# Fitting an antibody to a GCN5-related N-acetyltransferase

How do we get one antibody to satisfy exposed charges, aromatic rings and a partly polar helix, all at once? Charged groups need partners when they lose their water, while nonpolar groups need a close fit. That is the problem posed by our site on a GCN5-related N-acetyltransferase from Flavobacteriales.

Here is the target: MEIRIELQENDQQKEFFLYDGDKKIGELTFSVKDGYMIINHTGVNVEYRGQGLAEKLVLKGIDYAKENNLKIRPYCSYVSNYMMKHPEYQDIL

And here is the starting antibody Fv: VH: QVQLVQSGAEVKKPGSSVKVSCKASGGSFNNDVINWVRQAPGQGLEWMGGIIPIYDTTNYAQKFQGRVTITADKSTSTAYMELSSLRSEDTAVYYCARLAGYDPDNPEGKSVWGQGTTVTVSS VL: QSVLTQPPSASGTPGQRVTISCSGSSSNGRLPFINWYQQLPGTAPKLLIYDNDDRPSGVPDRFSGSKSGTSASLAISGLQSEDEADYYCAADDFVILGVVFGGGIKLTVL

I label antibody residues HC for heavy chain and LC for light chain, numbering sequentially along each. Every structure comes from a model, and every effect on binding is predicted from those structures, with nothing measured. We compare each mutant with the parent sequence, meaning the best design so far.

## 1. HC Y102V and LC D51S

We begin at target Y75. HC Y102 packs against it, while LC D51 hydrogen-bonds to it and to target K33, and forms a salt bridge with target R73. With valine and serine in their places, computed binding goes down sharply. The model cannot place this mutant reliably, so I can only suspect that losing a ring and a charge together removes too much support.

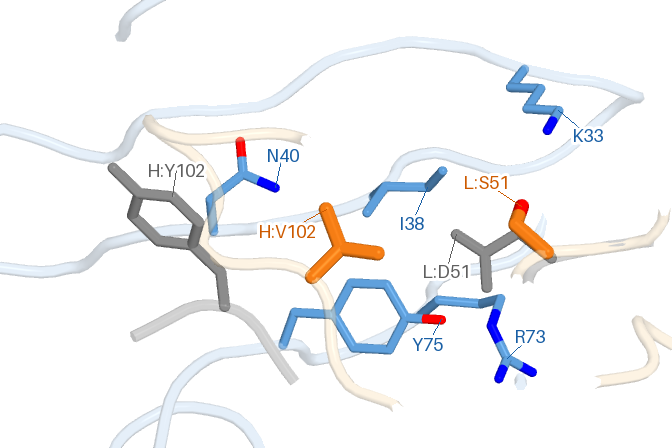
LC D51S and HC Y102V are overlaid on the parent pose near target K33, R73 and Y75, with old side chains gray, new ones orange and target residues blue. In every panel, a dashed line is a polar contact in that particular model; some don't hold up in repeat predictions, and the text doesn't count them.

## 2. LC V95R

In CDR-L3, LC V95 rests against target Q90 and L93. Make it arginine, and predicted affinity increases greatly, giving us a new parent sequence. The partners stay the same. Plausibly the longer side chain covers more of the leucine, while its polar tip suits the glutamine.

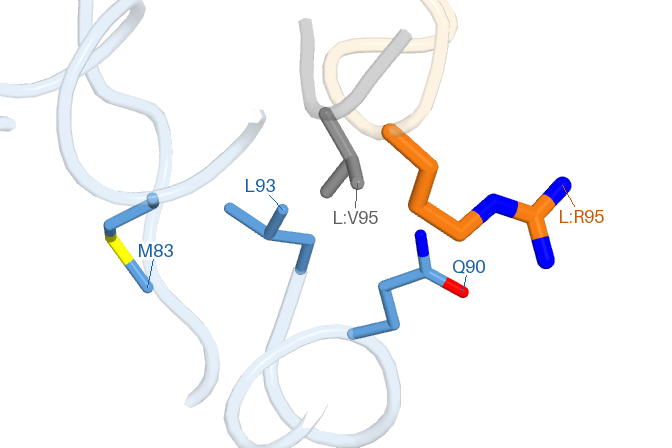
LC V95R is shown with target M83, Q90 and L93.

## 3. LC L97N

Two positions along, LC L97 lies against target M84. We try asparagine, similar in size but polar. Predicted binding is greatly reduced. The asparagine only grazes target S80 and M84, the antibody shifts, and HC contacts with target N81 and H41 disappear. An amide is probably a poor partner for that greasy methionine.

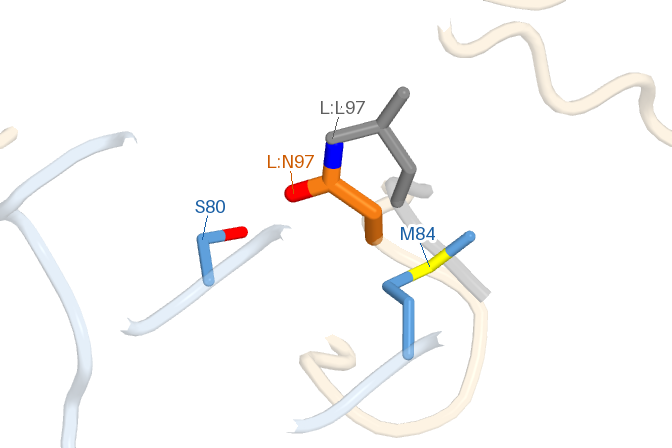
LC L97N appears beside target S80 and M84.

## 4. HC Y102M and LC D92Q

In the parent sequence, HC Y102 touches target N40 and Y75, and LC D92 pairs with the charge of target R73. The mutant carrying methionine and glutamine is inferior by the score. Methionine hardly reaches target Y75, and neutral glutamine gives up the salt bridge. Either loss could be responsible.

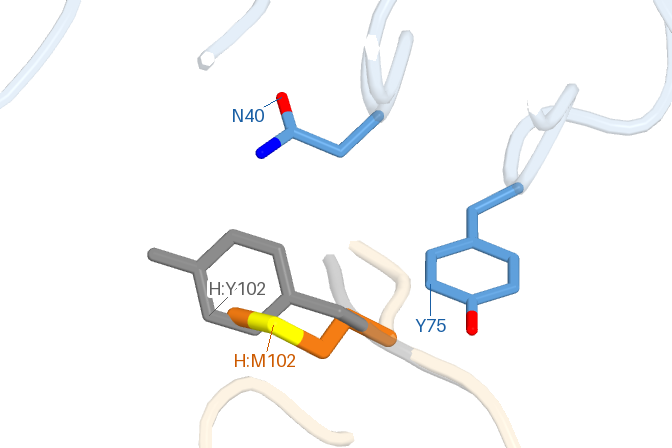
HC Y102M is shown with target N40 and Y75.

## 5. HC Y102H and LC F94T

Now HC Y102 becomes histidine, and LC F94, which covers target R73, P74 and Y75, becomes threonine. Predicted affinity decreases steeply. No trustworthy pose emerges. Both original rings touch target Y75, so shrinking them together may leave that patch poorly covered.

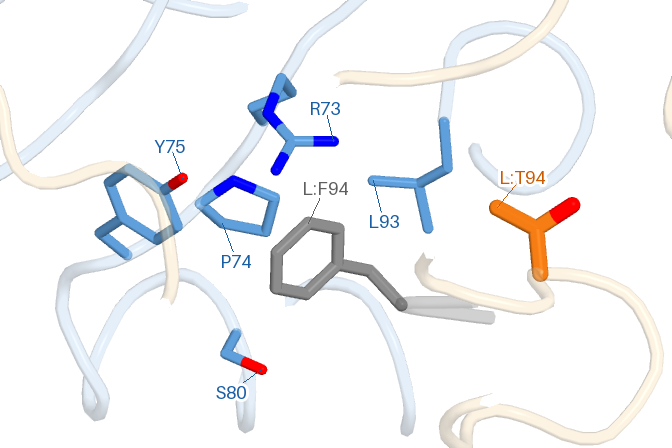
LC F94T is superimposed on the parent pose near target R73, P74 and Y75.

## 6. LC R95K

What happens if LC R95, against target Q90 and L93, becomes lysine? Computed binding goes down, so arginine stays. Lysine keeps both neighbours and the positive charge, which suggests that arginine's broad, flat guanidinium group offers something beyond charge.

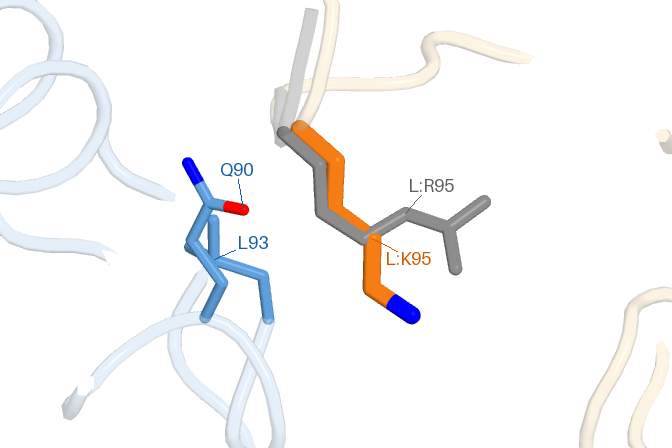
LC R95K appears with target Q90 and L93.

## 7. HC I52L

Over in CDR-H2, HC I52 meets N81 on the target helix. Leucine simply moves a branch along the side chain. Predicted binding is reduced. The leucine contacts target S77 instead, and HC N31 loses its backbone hydrogen bond to that serine. Shape seems to matter here even when hydrophobicity is preserved.

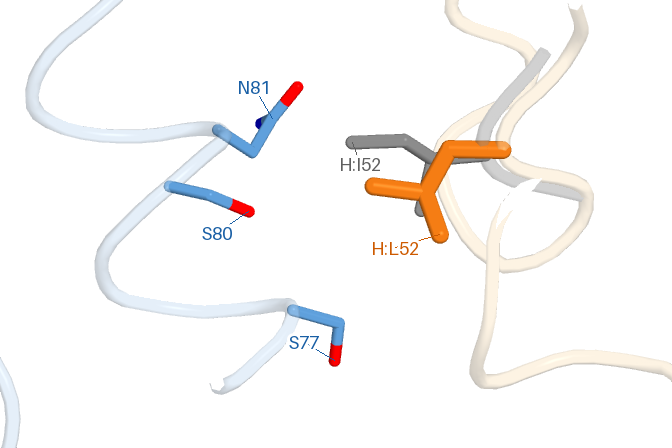
HC I52L is drawn with target S77, S80 and N81.

## 8. HC E108G and LC F33M

HC E108, in CDR-H3, has no lasting target contact, whereas LC F33, in CDR-L1, lies among target K33, D34, Y36 and R73. With glycine and methionine, predicted affinity increases, and we carry both forward. Methionine keeps those neighbours and adds target I38, perhaps because a flexible chain fits where a rigid ring cannot. Glycine makes no stable contact, but it could contribute by altering its loop.

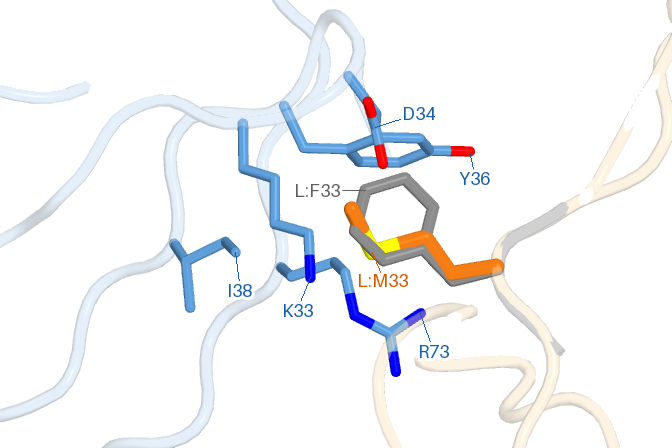
LC F33M sits among target K33, D34, Y36, I38 and R73.

## 9. HC V33I and HC K110L

Neither HC V33 in CDR-H1 nor HC K110 in CDR-H3 touches the target consistently. We substitute isoleucine and leucine. This mutant is superior by the score and becomes the parent sequence.

The isoleucine just brushes target S80, and the leucine remains out of contact. Elsewhere, HC I52 spreads onto target S77 and S80, and LC D92 gains a hydrogen bond to target Y75 as LC D51 loses one. Packing by HC Y102 and HC T57 also drops away. The benefit may be indirect, and the contacts do not settle its source.

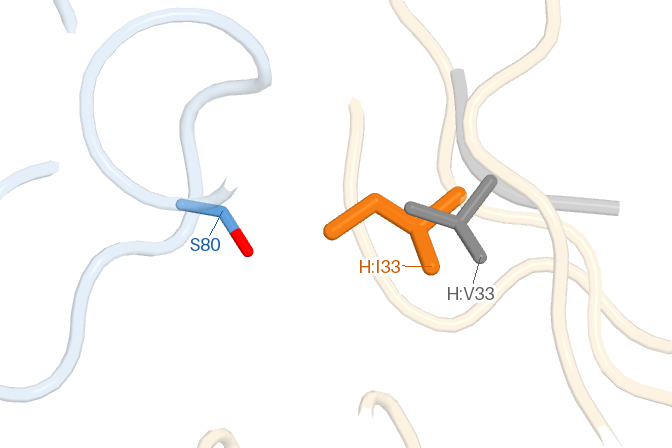
HC V33I is shown next to target S80.

## 10. HC G108L

HC G108 now lies at the very edge of target Y75. When we make it leucine, predicted binding is essentially unchanged, and we keep glycine. Leucine does pack against the tyrosine, and HC N31 gains a hydrogen bond to target S77. Notice that added contacts need not bring a net gain.

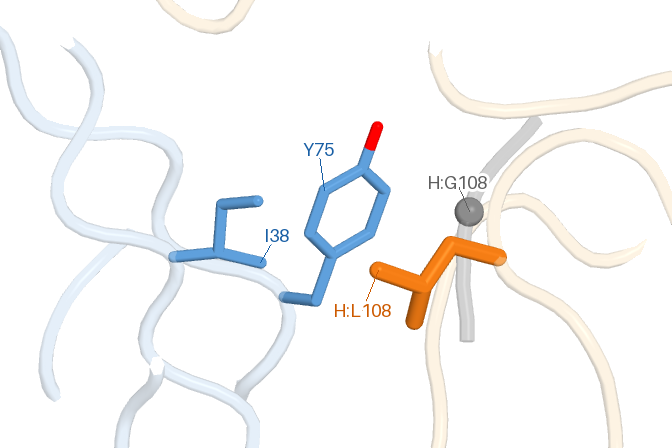
HC G108L appears with target I38 and Y75.

## 11. LC D54E and LC F94Y

LC D54 forms a salt bridge with target K33, and LC F94 covers target R73 through Y75. We lengthen the acid and add a hydroxyl to the ring. Predicted affinity decreases. Both residues keep their partners, but LC D92 lets go of target Y75, and HC I52 of target S77. The extra bulk may disturb the surrounding fit.

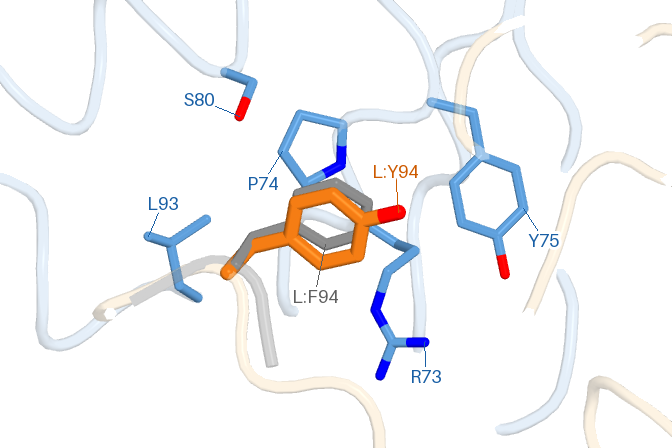
LC F94Y is shown against target R73, P74 and Y75.

## 12. LC R30Y and LC R95L

LC R30 hydrogen-bonds to the backbone of target D34 and leans on target Y36, while LC R95 meets target Q90 and L93. Exchange them for tyrosine and leucine, and computed binding goes down. Leucine retains its neighbours, but tyrosine disengages, and the salt bridge from LC K67 to target D34 is lost. Either arginine may be missed.

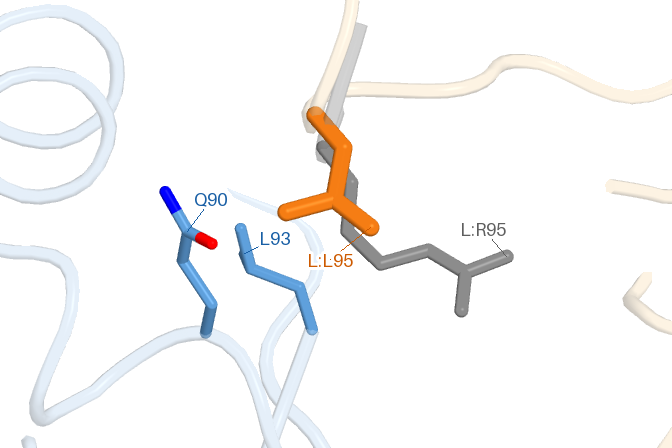
LC R95L is drawn beside target Q90 and L93.

## 13. HC I33N and HC Y55H

Back at the helix, HC I33 skims target S80, and HC Y55 spans target S77, Y78 and N81. With asparagine and histidine, the mutant is far inferior by the score. Histidine retains only target N81, and asparagine finds no regular partner. These more polar side chains probably cover the helix less well.

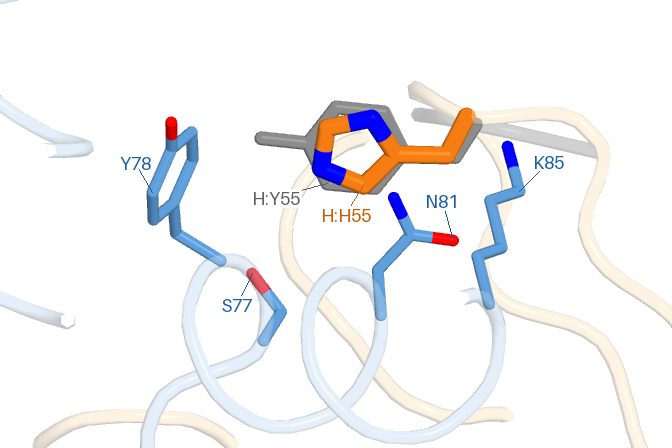
HC Y55H appears with target S77, Y78, N81 and K85.

## 14. LC R30I and LC M33N

LC R30 and LC M33 both touch target D34 and Y36, with the methionine also reaching target K33, I38 and R73. We put in isoleucine and asparagine. Predicted binding is severely reduced. The model settles on no dependable arrangement, but removing a hydrogen-bond donor along with a nonpolar contact is a plausible cause.

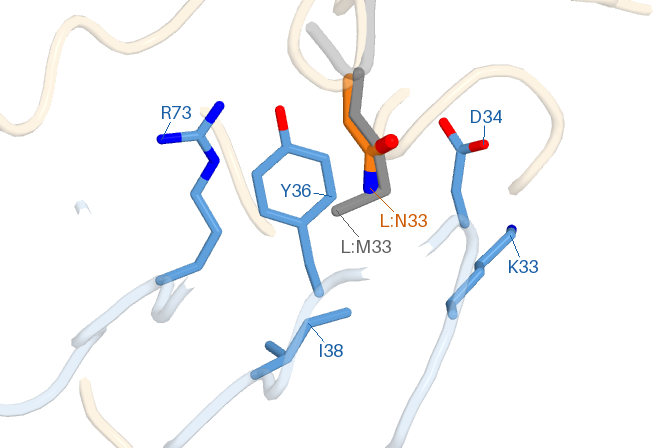
LC M33N is overlaid on the parent pose among target K33, D34, Y36, I38 and R73.

## 15. HC G108I and LC F94Y

Here HC G108, at the fringe of target Y75, becomes isoleucine, and LC F94, over target R73 through Y75, again becomes tyrosine. Computed binding goes down. Tyrosine keeps its partners, isoleucine finds none, and HC I52 and HC Y55 lose some helix contacts. Both mutants containing LC F94Y fall behind, which casts suspicion on the hydroxyl, although neither tests it alone.

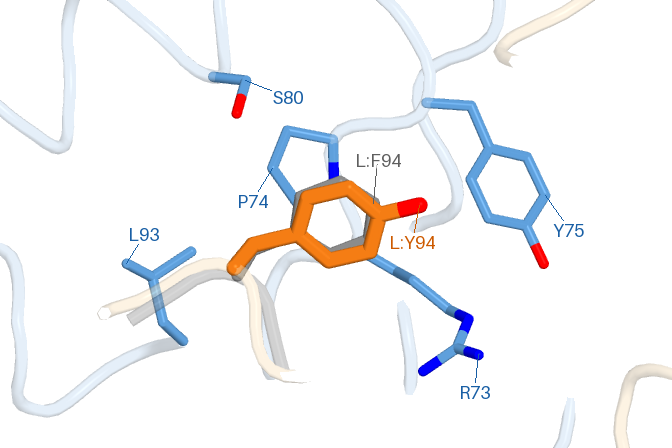
LC F94Y is drawn with target R73, P74, Y75, S80 and L93.

## What this target wants

The best design is mutant 9, which carries LC F33M and V95R with HC V33I, E108G and K110L. Its predicted binding is greatly improved over the start, and its interface is modelled with confidence.

Here is its sequence: VH: QVQLVQSGAEVKKPGSSVKVSCKASGGSFNNDIINWVRQAPGQGLEWMGGIIPIYDTTNYAQKFQGRVTITADKSTSTAYMELSSLRSEDTAVYYCARLAGYDPDNPGGLSVWGQGTTVTVSS VL: QSVLTQPPSASGTPGQRVTISCSGSSSNGRLPMINWYQQLPGTAPKLLIYDNDDRPSGVPDRFSGSKSGTSASLAISGLQSEDEADYYCAADDFRILGVVFGGGIKLTVL

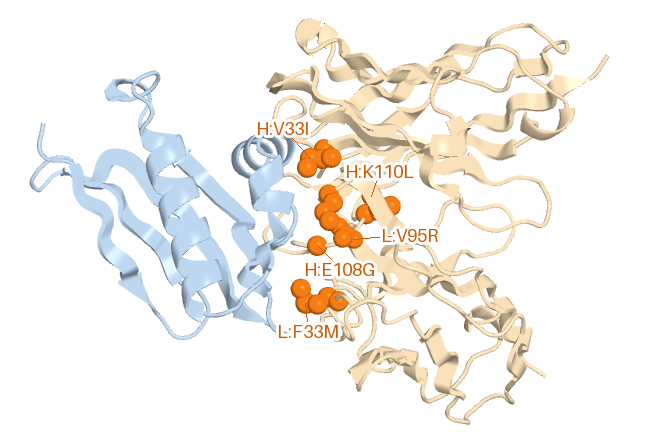
The whole complex shows the target in pale blue, the antibody in pale orange and the side chains that differ from the start as orange spheres.

So what do the predictions favor? Around target K33 and D34, they favor complementary polar groups: acids at LC 53 and 54, lysine at LC 67, and arginine at LC 30 for the backbone. Beside these, flexible, nonpolar LC M33 fits against the target strands. Target R73 through Y75 takes a phenylalanine at LC 94, with LC D92 hydrogen-bonding to the tyrosine.

Along the helix, they favor branched isoleucine at HC 52, a broad tyrosine at HC 55 and leucine at LC 97 against target M84, supported by hydrogen bonds from HC N31 and HC T57. At target Q90 and L93, they favor arginine at LC 95.

Our cleanest evidence concerns HC 52, LC 95 and LC 97, where single replacements change the outcome. For predicted affinity, avoid putting small polar groups where nonpolar or aromatic side chains cover the target, and do not assume that matching charge or size makes two residues interchangeable.